# Designing a minibinder for D-aminoacyl-tRNA deacylase

The target is D-aminoacyl-tRNA deacylase from a Marinimicrobia bacterium.

Target sequence: MILILQRCSEANVSVSNSIIGSINKGLVVFIGVEKDDNEKTVNQLVKKIINLRIFNDDNDRMNKSIIDIKGSVLAISQFTLCGDLRKGRRPSFIKSAGPKLAKFLYECFIDGLINQGVPVESGQFGAQMSIFLINEGPATFYLNSSEL

Starting binder: SRFEELEALAADLLKERQSLKEFIEKKYKIPVTINAFVNYGGKIMLYQFDNTKGHLTLAQMKEAMREFAELAAKQ

The two are predicted to dock like this:
């Protein structure tokens, strides 16, 4: 499972010009589900996210977690994060999960964060979406569950 | 082929992204980064502002997108 985390002061997601999810301070999280992912994979990434000290304290040092700042997550499913570019000039998506597994583990990820006390707003799985984001920092982080 | 379909969709997204970026930056004088992705149901457009360089409000962003769409429809 591959995550891109973007630190924000504000973000929202829209479908058909209607806002369906909105957060203030926190993280926009783009989620790519891979074929071999399972609920244990999700659990590992949830625990990692809630413990990451990537938010600034009063001295502009990254010493606070998302829980410490009472931040929220905007969760967006994104299968192209699983693209393999190692061979040729075209992407390969052979490692990407099918939509059933991808939707299930995306929902597990959302529930996992909520159960840890992190408010979560979400996009709509498989929809065309517009995402508005005010980067704080900016700060962007890459997580791969296979590297944990 | 599936790759050719994704490549054509990506080209359309890149053109739309560039035109909208130029429109916003010309009108508001604020840098914006626009990323385009494809997913299971189509395209995702991500509109990003660096909080140290200024940003639109959500209301301003919605107005900008509406105005841009109206201009594109006249062409």

Every structure and binding effect described here is a computed prediction, and none has been measured.

## The second strand and first helix

Problem: What does the swap Phe49Leu do in the binder's second strand?

Solution: The modelled interaction gets much weaker than that of the parent sequence, the best design so far. Phe49 rests against target Phe132 while its backbone hydrogen-bonds to target Leu133 and Asn135. With leucine, the binder cannot be placed reliably. Leucine can make the same backbone bonds, so the broad aromatic ring is probably what is missed.

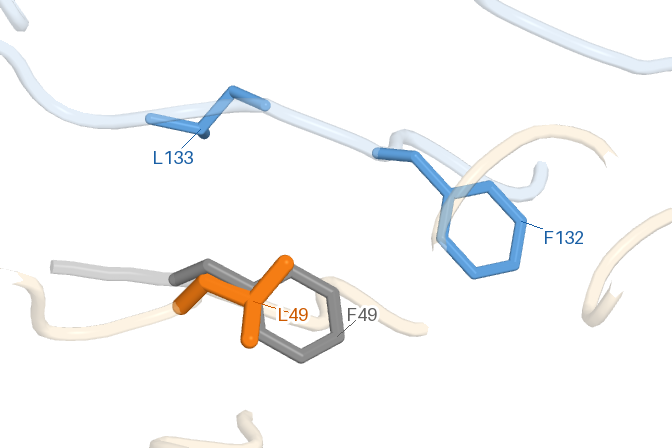
Phe49Leu beside target Phe132 and Leu133, with the old side chain gray, the new one orange and target residues blue. Here and below, any dashes link polar atoms that lie close in one sampled model; only those that persist from model to model count as bonds in the text.

Problem: How does Phe3Tyr, in the first helix, compare?

Solution: This design has a weaker modelled interaction. Phe3 lies against target Pro91, whereas the tyrosine version has no dependable position on the target. The added hydroxyl may be awkward in a nonpolar contact.

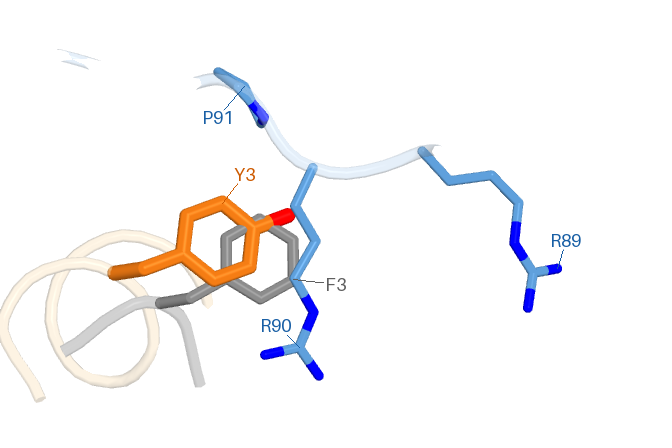
Phe3Tyr with target Arg89, Arg90 and Pro91.

Problem: What follows from Gln48Glu in the second strand?

Solution: The modelled interaction weakens sharply. Gln48 hydrogen-bonds to target Gln6 and Asn135 and touches target Leu133; with glutamate, the binding arrangement becomes uncertain. The swap trades a hydrogen-bond donor for a negative charge, which plausibly suits this neutral pocket poorly.

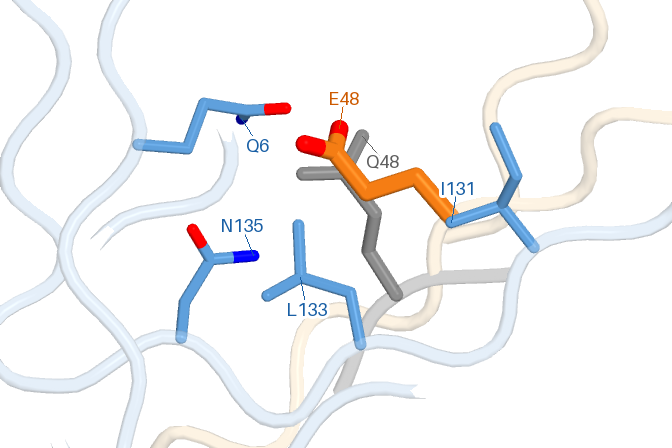
Gln48Glu among target Gln6, Ile131, Leu133 and Asn135.

## The strands and the adjoining loop

Problem: What happens with Thr52Pro, in the loop after the second strand?

Solution: The modelled interaction gets much stronger, and this design becomes the parent sequence. Thr52 only grazes target Gly137, and proline makes no lasting contact, but the binder shifts. Its Tyr47 now meets target Phe132, Phe49 reaches target Ile134, and Asp50 hydrogen-bonds to target Asn135. In exchange, binder Gln48 loses its bond to target Gln6, Asn51 its backbone bond to target Asn135, and His55 its contact with target Ile134. Proline restricts the backbone, so it may hold the loop in a shape that seats the strand better.

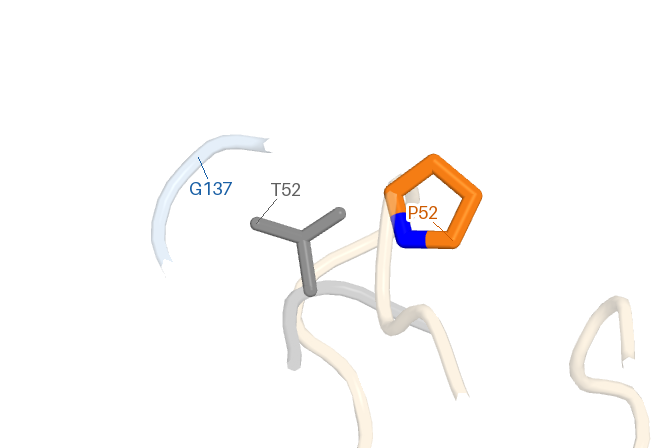
Thr52Pro near target Gly137.

Problem: What does Asn39Gln do in the first strand?

Solution: It leaves the modelled interaction much weaker. Asn39 brushes target Phe79, Gly126, Ala127 and Met129. Glutamine carries the same amide one carbon farther out, and no clear placement emerges. Such light contacts do little to explain so large a loss.

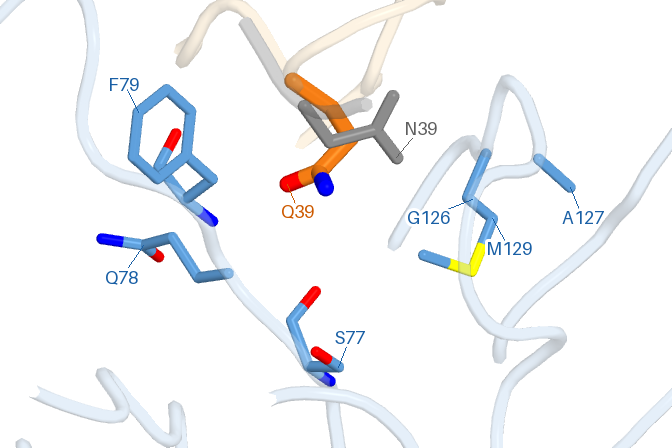
Asn39Gln with target Ser77, Gln78, Phe79, Gly126, Ala127 and Met129.

Problem: How does the second strand respond to Tyr47Leu?

Solution: A far weaker modelled interaction results. Tyr47 pairs its backbone with target Ile131 and Leu133 and sets its ring against target Phe132. The leucine design finds no settled position, suggesting that a hydrophobic side chain alone cannot replace this aromatic contact.

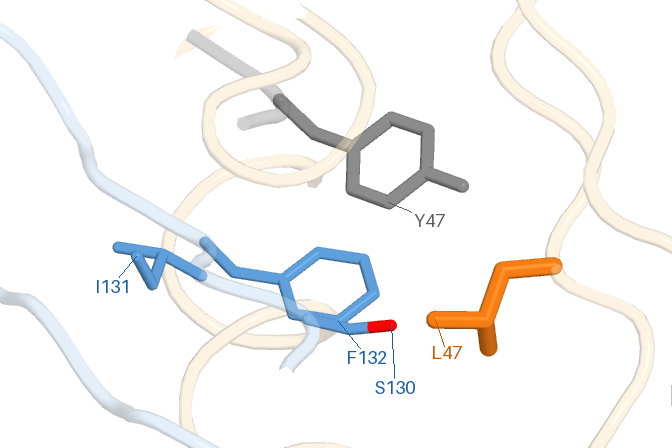
Tyr47Leu beside target Ser130, Ile131 and Phe132.

## Along the first helix and second strand

Problem: What is the effect of Leu9Lys in the first helix?

Solution: The modelled interaction gets stronger, and Lys9 joins the parent sequence. Neither side chain touches the target consistently, so the contacts do not explain the gain. Lysine may simply suit a water-exposed position better.

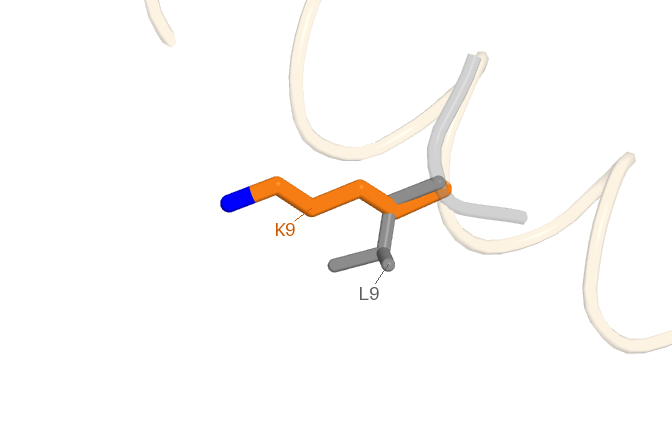
Leu9Lys, with no target residue close enough to be drawn.

Problem: What about Lys43Thr, at the start of the second strand?

Solution: Here the modelled interaction becomes much weaker. Threonine keeps the backbone bond to target Met129 but lacks lysine's contact with target Gln128. Elsewhere, binder Phe3, Asp50 and Met65 lose their packing against target Phe79, Asn135 and Glu10, respectively. The cost may lie in this wider loosening, even though threonine generally suits strands.

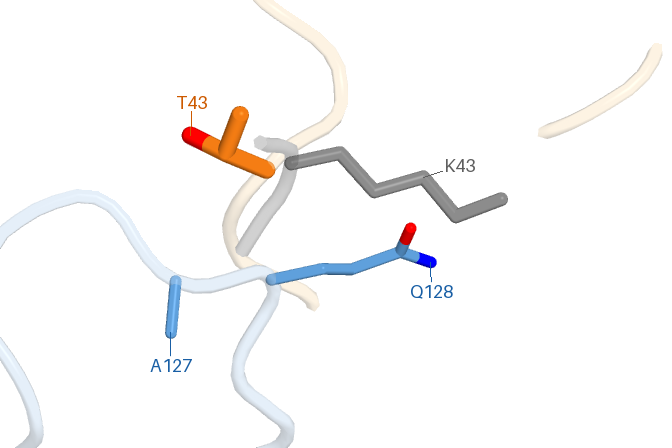
Lys43Thr near target Ala127 and Gln128.

Problem: What happens when Phe49Trp and Asp50Phe come together, where the second strand meets the loop?

Solution: The pair greatly weakens the modelled interaction. In the parent sequence, Phe49 covers target Phe132 and Ile134, and Asp50 hydrogen-bonds to target Asn135. The new design cannot be docked with confidence. Tryptophan may be too bulky, and phenylalanine cannot make aspartate's side-chain bond, but their effects cannot be separated.

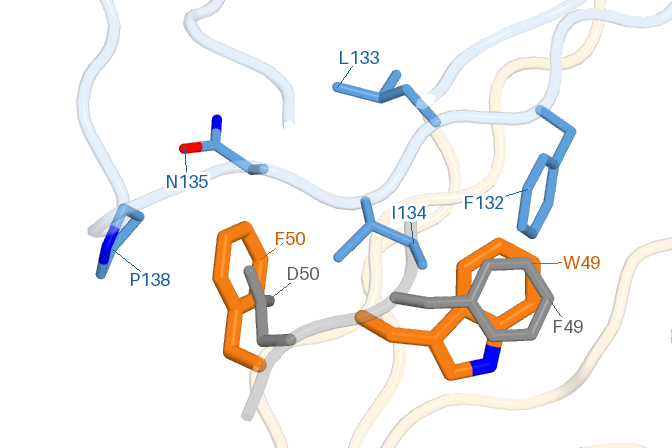
Phe49Trp and Asp50Phe with target Phe132, Leu133, Ile134, Asn135 and Pro138.

Problem: What does Phe3Arg do in the first helix?

Solution: The modelled interaction is far weaker. Phe3 now leans on target Phe79, and arginine leaves the binder's position unresolved. Together with the tyrosine result, this suggests that the site prefers a wholly nonpolar side chain.

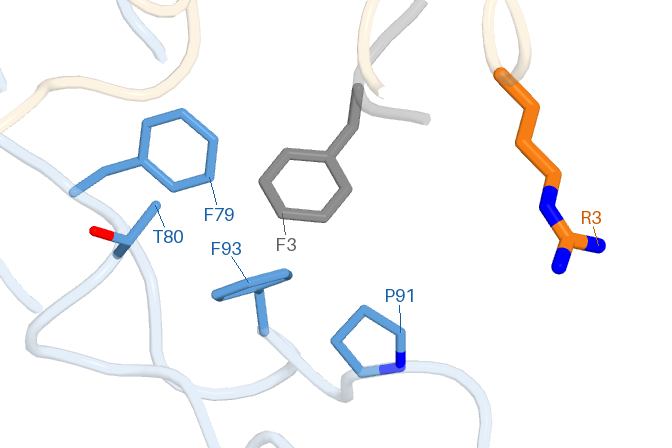
Phe3Arg with target Phe79, Thr80, Pro91 and Phe93.

## Around the two strands

Problem: How does Asn39Gln fare now that the parent sequence carries Lys9?

Solution: Again the modelled interaction gets much weaker. Where asparagine skims the target around Ser77 and Phe79, glutamine presses against Phe79. Neighboring binder Tyr40 loses its bond to the backbone of target Ala97 and its contacts with target Pro99 and Ala102. The longer side chain seems to disturb the turn in this setting, though those losses need not be the cause.

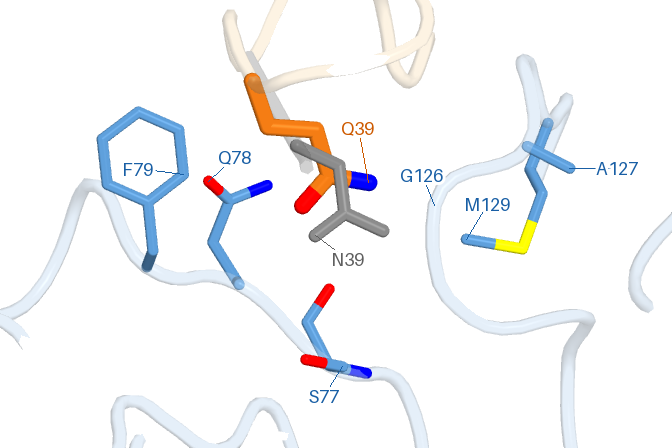
Asn39Gln among target Ser77, Gln78, Phe79, Gly126, Ala127 and Met129.

Problem: What comes of Glu7Lys in the first helix combined with Asn39Tyr?

Solution: Together they make the modelled interaction much weaker. Glu7 has no regular target partner and Asn39 only light contacts, yet the new design has no reliable placement. A ring at 39 could crowd the target, but the charge reversal at 7 could also contribute.

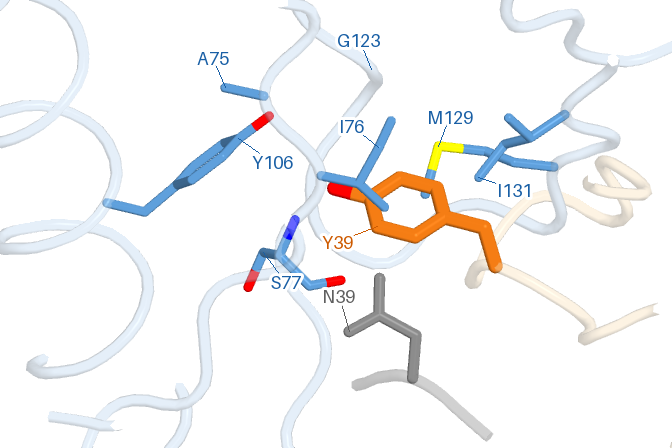
Asn39Tyr with target residues including Ile76, Ser77, Tyr106, Met129 and Ile131.

Problem: What does Phe49Ser do in the second strand?

Solution: The modelled interaction falls to a much weaker level, with no well-defined complex. Small, polar serine cannot cover target Phe132 and Ile134 as phenylalanine does. Like the leucine result, this points to a need for the ring.

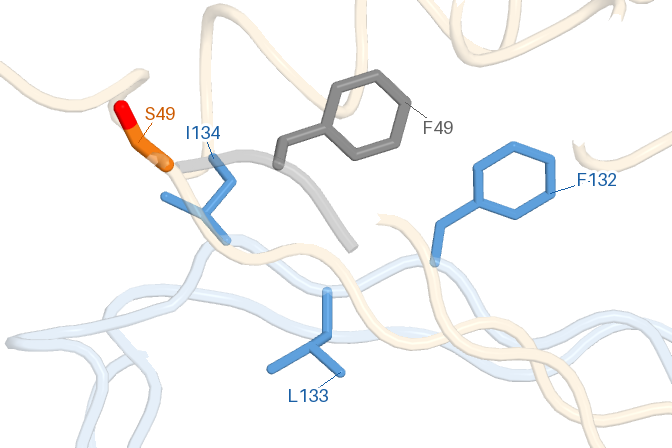
Phe49Ser beside target Phe132, Leu133 and Ile134.

Problem: How does Ser1Gln, at the binder's tip, fare alongside Asn39Trp?

Solution: This design's modelled interaction is far weaker, and its placement is uncertain. Ser1 makes no steady contact, while Asn39 lies close to the target's Gly126 and Ala127. Tryptophan's bulk is a plausible cause, although neither swap is tested alone.

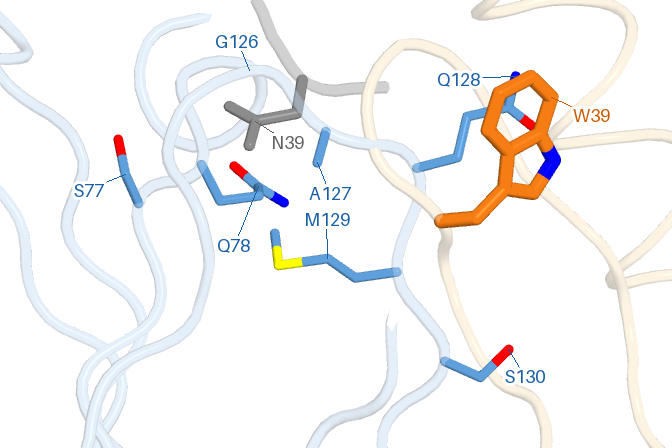
Asn39Trp with target residues including Ser77, Gln78, Gly126, Ala127 and Met129.

## The second helix

Problem: What do Phe68Arg and Ala69Met do together?

Solution: They yield a much weaker modelled interaction. Both original residues sit against target Phe132, and the new design has no dependable fit. One swap brings charge to a hydrophobic patch and the other adds bulk; either could be responsible.

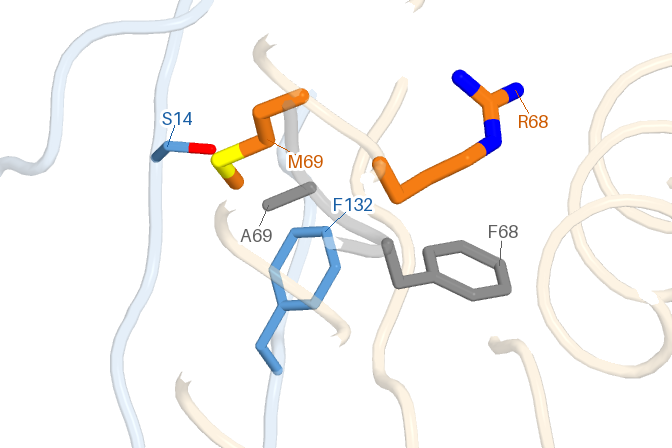
Phe68Arg and Ala69Met near target Ser14 and Phe132.

Problem: What happens with Met65Thr, about a helical turn away?

Solution: The modelled interaction weakens greatly. Met65 stretches across target Glu10, Phe132, Leu133 and Ile134, and with threonine the binder's position is unclear. This short, polar side chain probably cannot fill the same space.

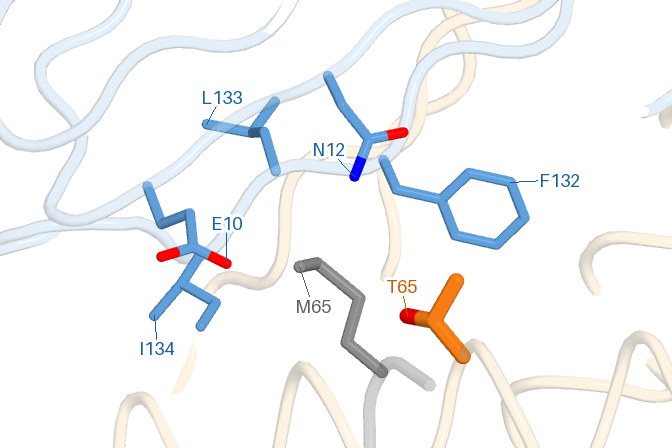
Met65Thr with target Glu10, Asn12, Phe132, Leu133 and Ile134.

Problem: And what of Met65Ile?

Solution: It too makes the modelled interaction much weaker, with no convincing placement. Isoleucine is hydrophobic but, like threonine, branches next to the backbone. Methionine's reach and flexibility appear to matter, and such branching also tends to suit helices less well.

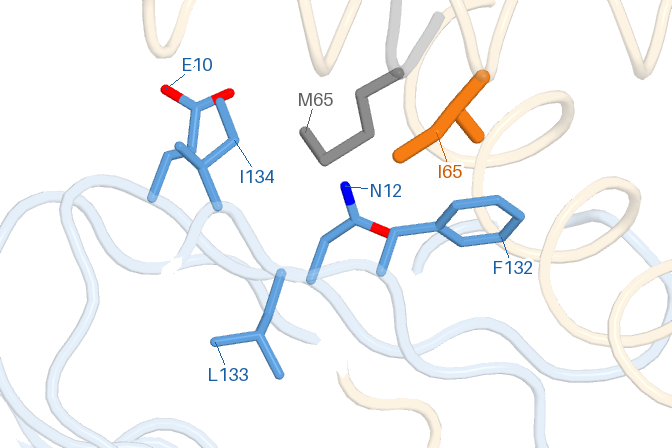
Met65Ile with target Glu10, Asn12, Phe132, Leu133 and Ile134.

## The turn between the strands

Problem: What results from Asn39Gln with Lys43Val, on either side of the turn?

Solution: The modelled interaction gets stronger, and both swaps enter the parent sequence. Gln39 replaces asparagine's glancing contacts with a hydrogen bond to the backbone of target Ser77. Val43 keeps the backbone bond to target Met129 but gives up the contact with target Gln128, which now hydrogen-bonds to binder Lys9. Since Asn39Gln alone fares much worse in the same parent, its effect depends on position 43. Valine may let the turn settle differently, but it is not tested by itself.

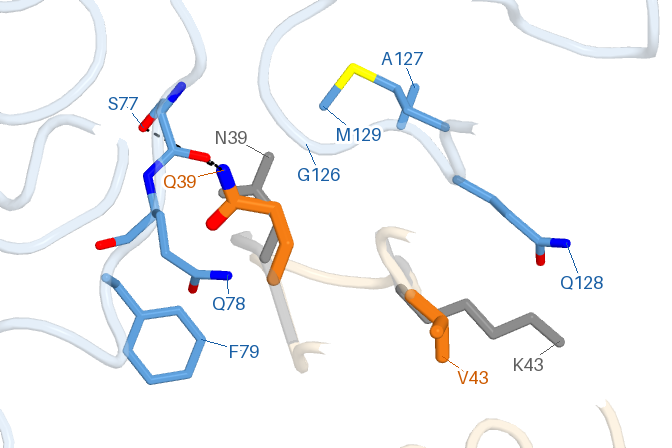
Asn39Gln and Lys43Val with target residues including Ser77, Phe79, Gln128 and Met129.

Problem: What does Tyr40Glu do within the turn?

Solution: The modelled interaction stays about the same, and the parent sequence is kept. Tyr40 touches target Phe79, Pro99, Ala102 and Phe125 and hydrogen-bonds to the backbone of target Ala97. Glutamate retains only the Phe79 contact, while binder Gln39 switches its bond from the backbone of target Ser77 to that of Ala127. The rearrangement may compensate, or tyrosine's many contacts may contribute less than they seem to.

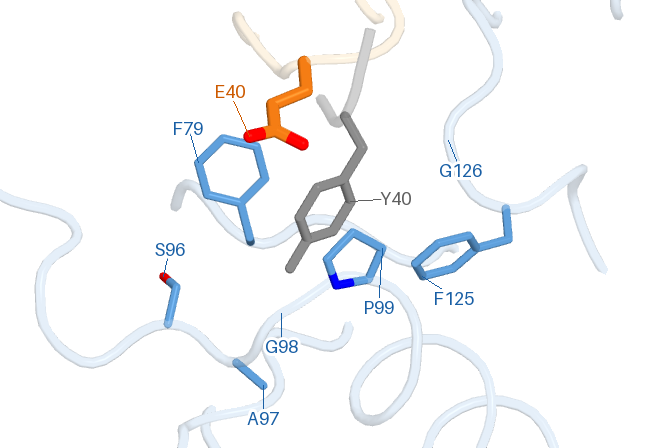
Tyr40Glu with target residues including Phe79, Ala97, Pro99 and Phe125.

## What this target wants

The best design carries Leu9Lys, Asn39Gln, Lys43Val and Thr52Pro. Its modelled interaction is much stronger than the starting binder's, and its interface is predicted with confidence.

Final binder: SRFEELEAKAADLLKERQSLKEFIEKKYKIPVTINAFVQYGGVIMLYQFDNPKGHLTLAQMKEAMREFAELAAKQ

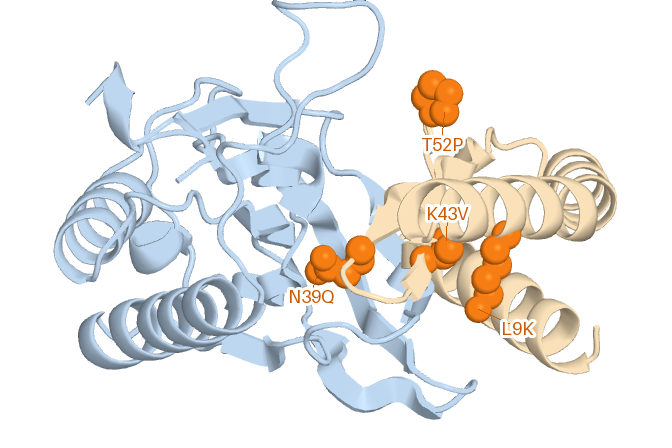
The whole final complex, with the target pale blue, the binder pale orange and side chains that differ from the start as orange spheres.

The predictions favor a binder strand, residues 43 to 49, that pairs its backbone with target Met129, Ile131, Leu133 and Asn135. Binder Ile44 and Leu46, never varied here, add hydrophobic contacts along it. Around target Phe132 and Ile134, the preference is for aromatic Tyr47 and Phe49 and long, flexible Met65, with Phe68 and Ala69 alongside. Neutral Gln48 and the carboxylate of Asp50 supply hydrogen bonds to target Asn135, and nonpolar Phe3 meets target Phe79 and Phe93.

The predictions also favor binder Pro52 in the loop, Lys9 in the first helix, and Gln39 when accompanied by Val43. Position 40 accepts either tyrosine or glutamate. They argue against smaller side chains at 47 and 49, early branching at 65, negative charge at 48, polar groups at 3, and threonine at 43. Large rings at 39 or 49, and changes at 50, 68 and 69, also look risky, though that evidence comes only from paired swaps.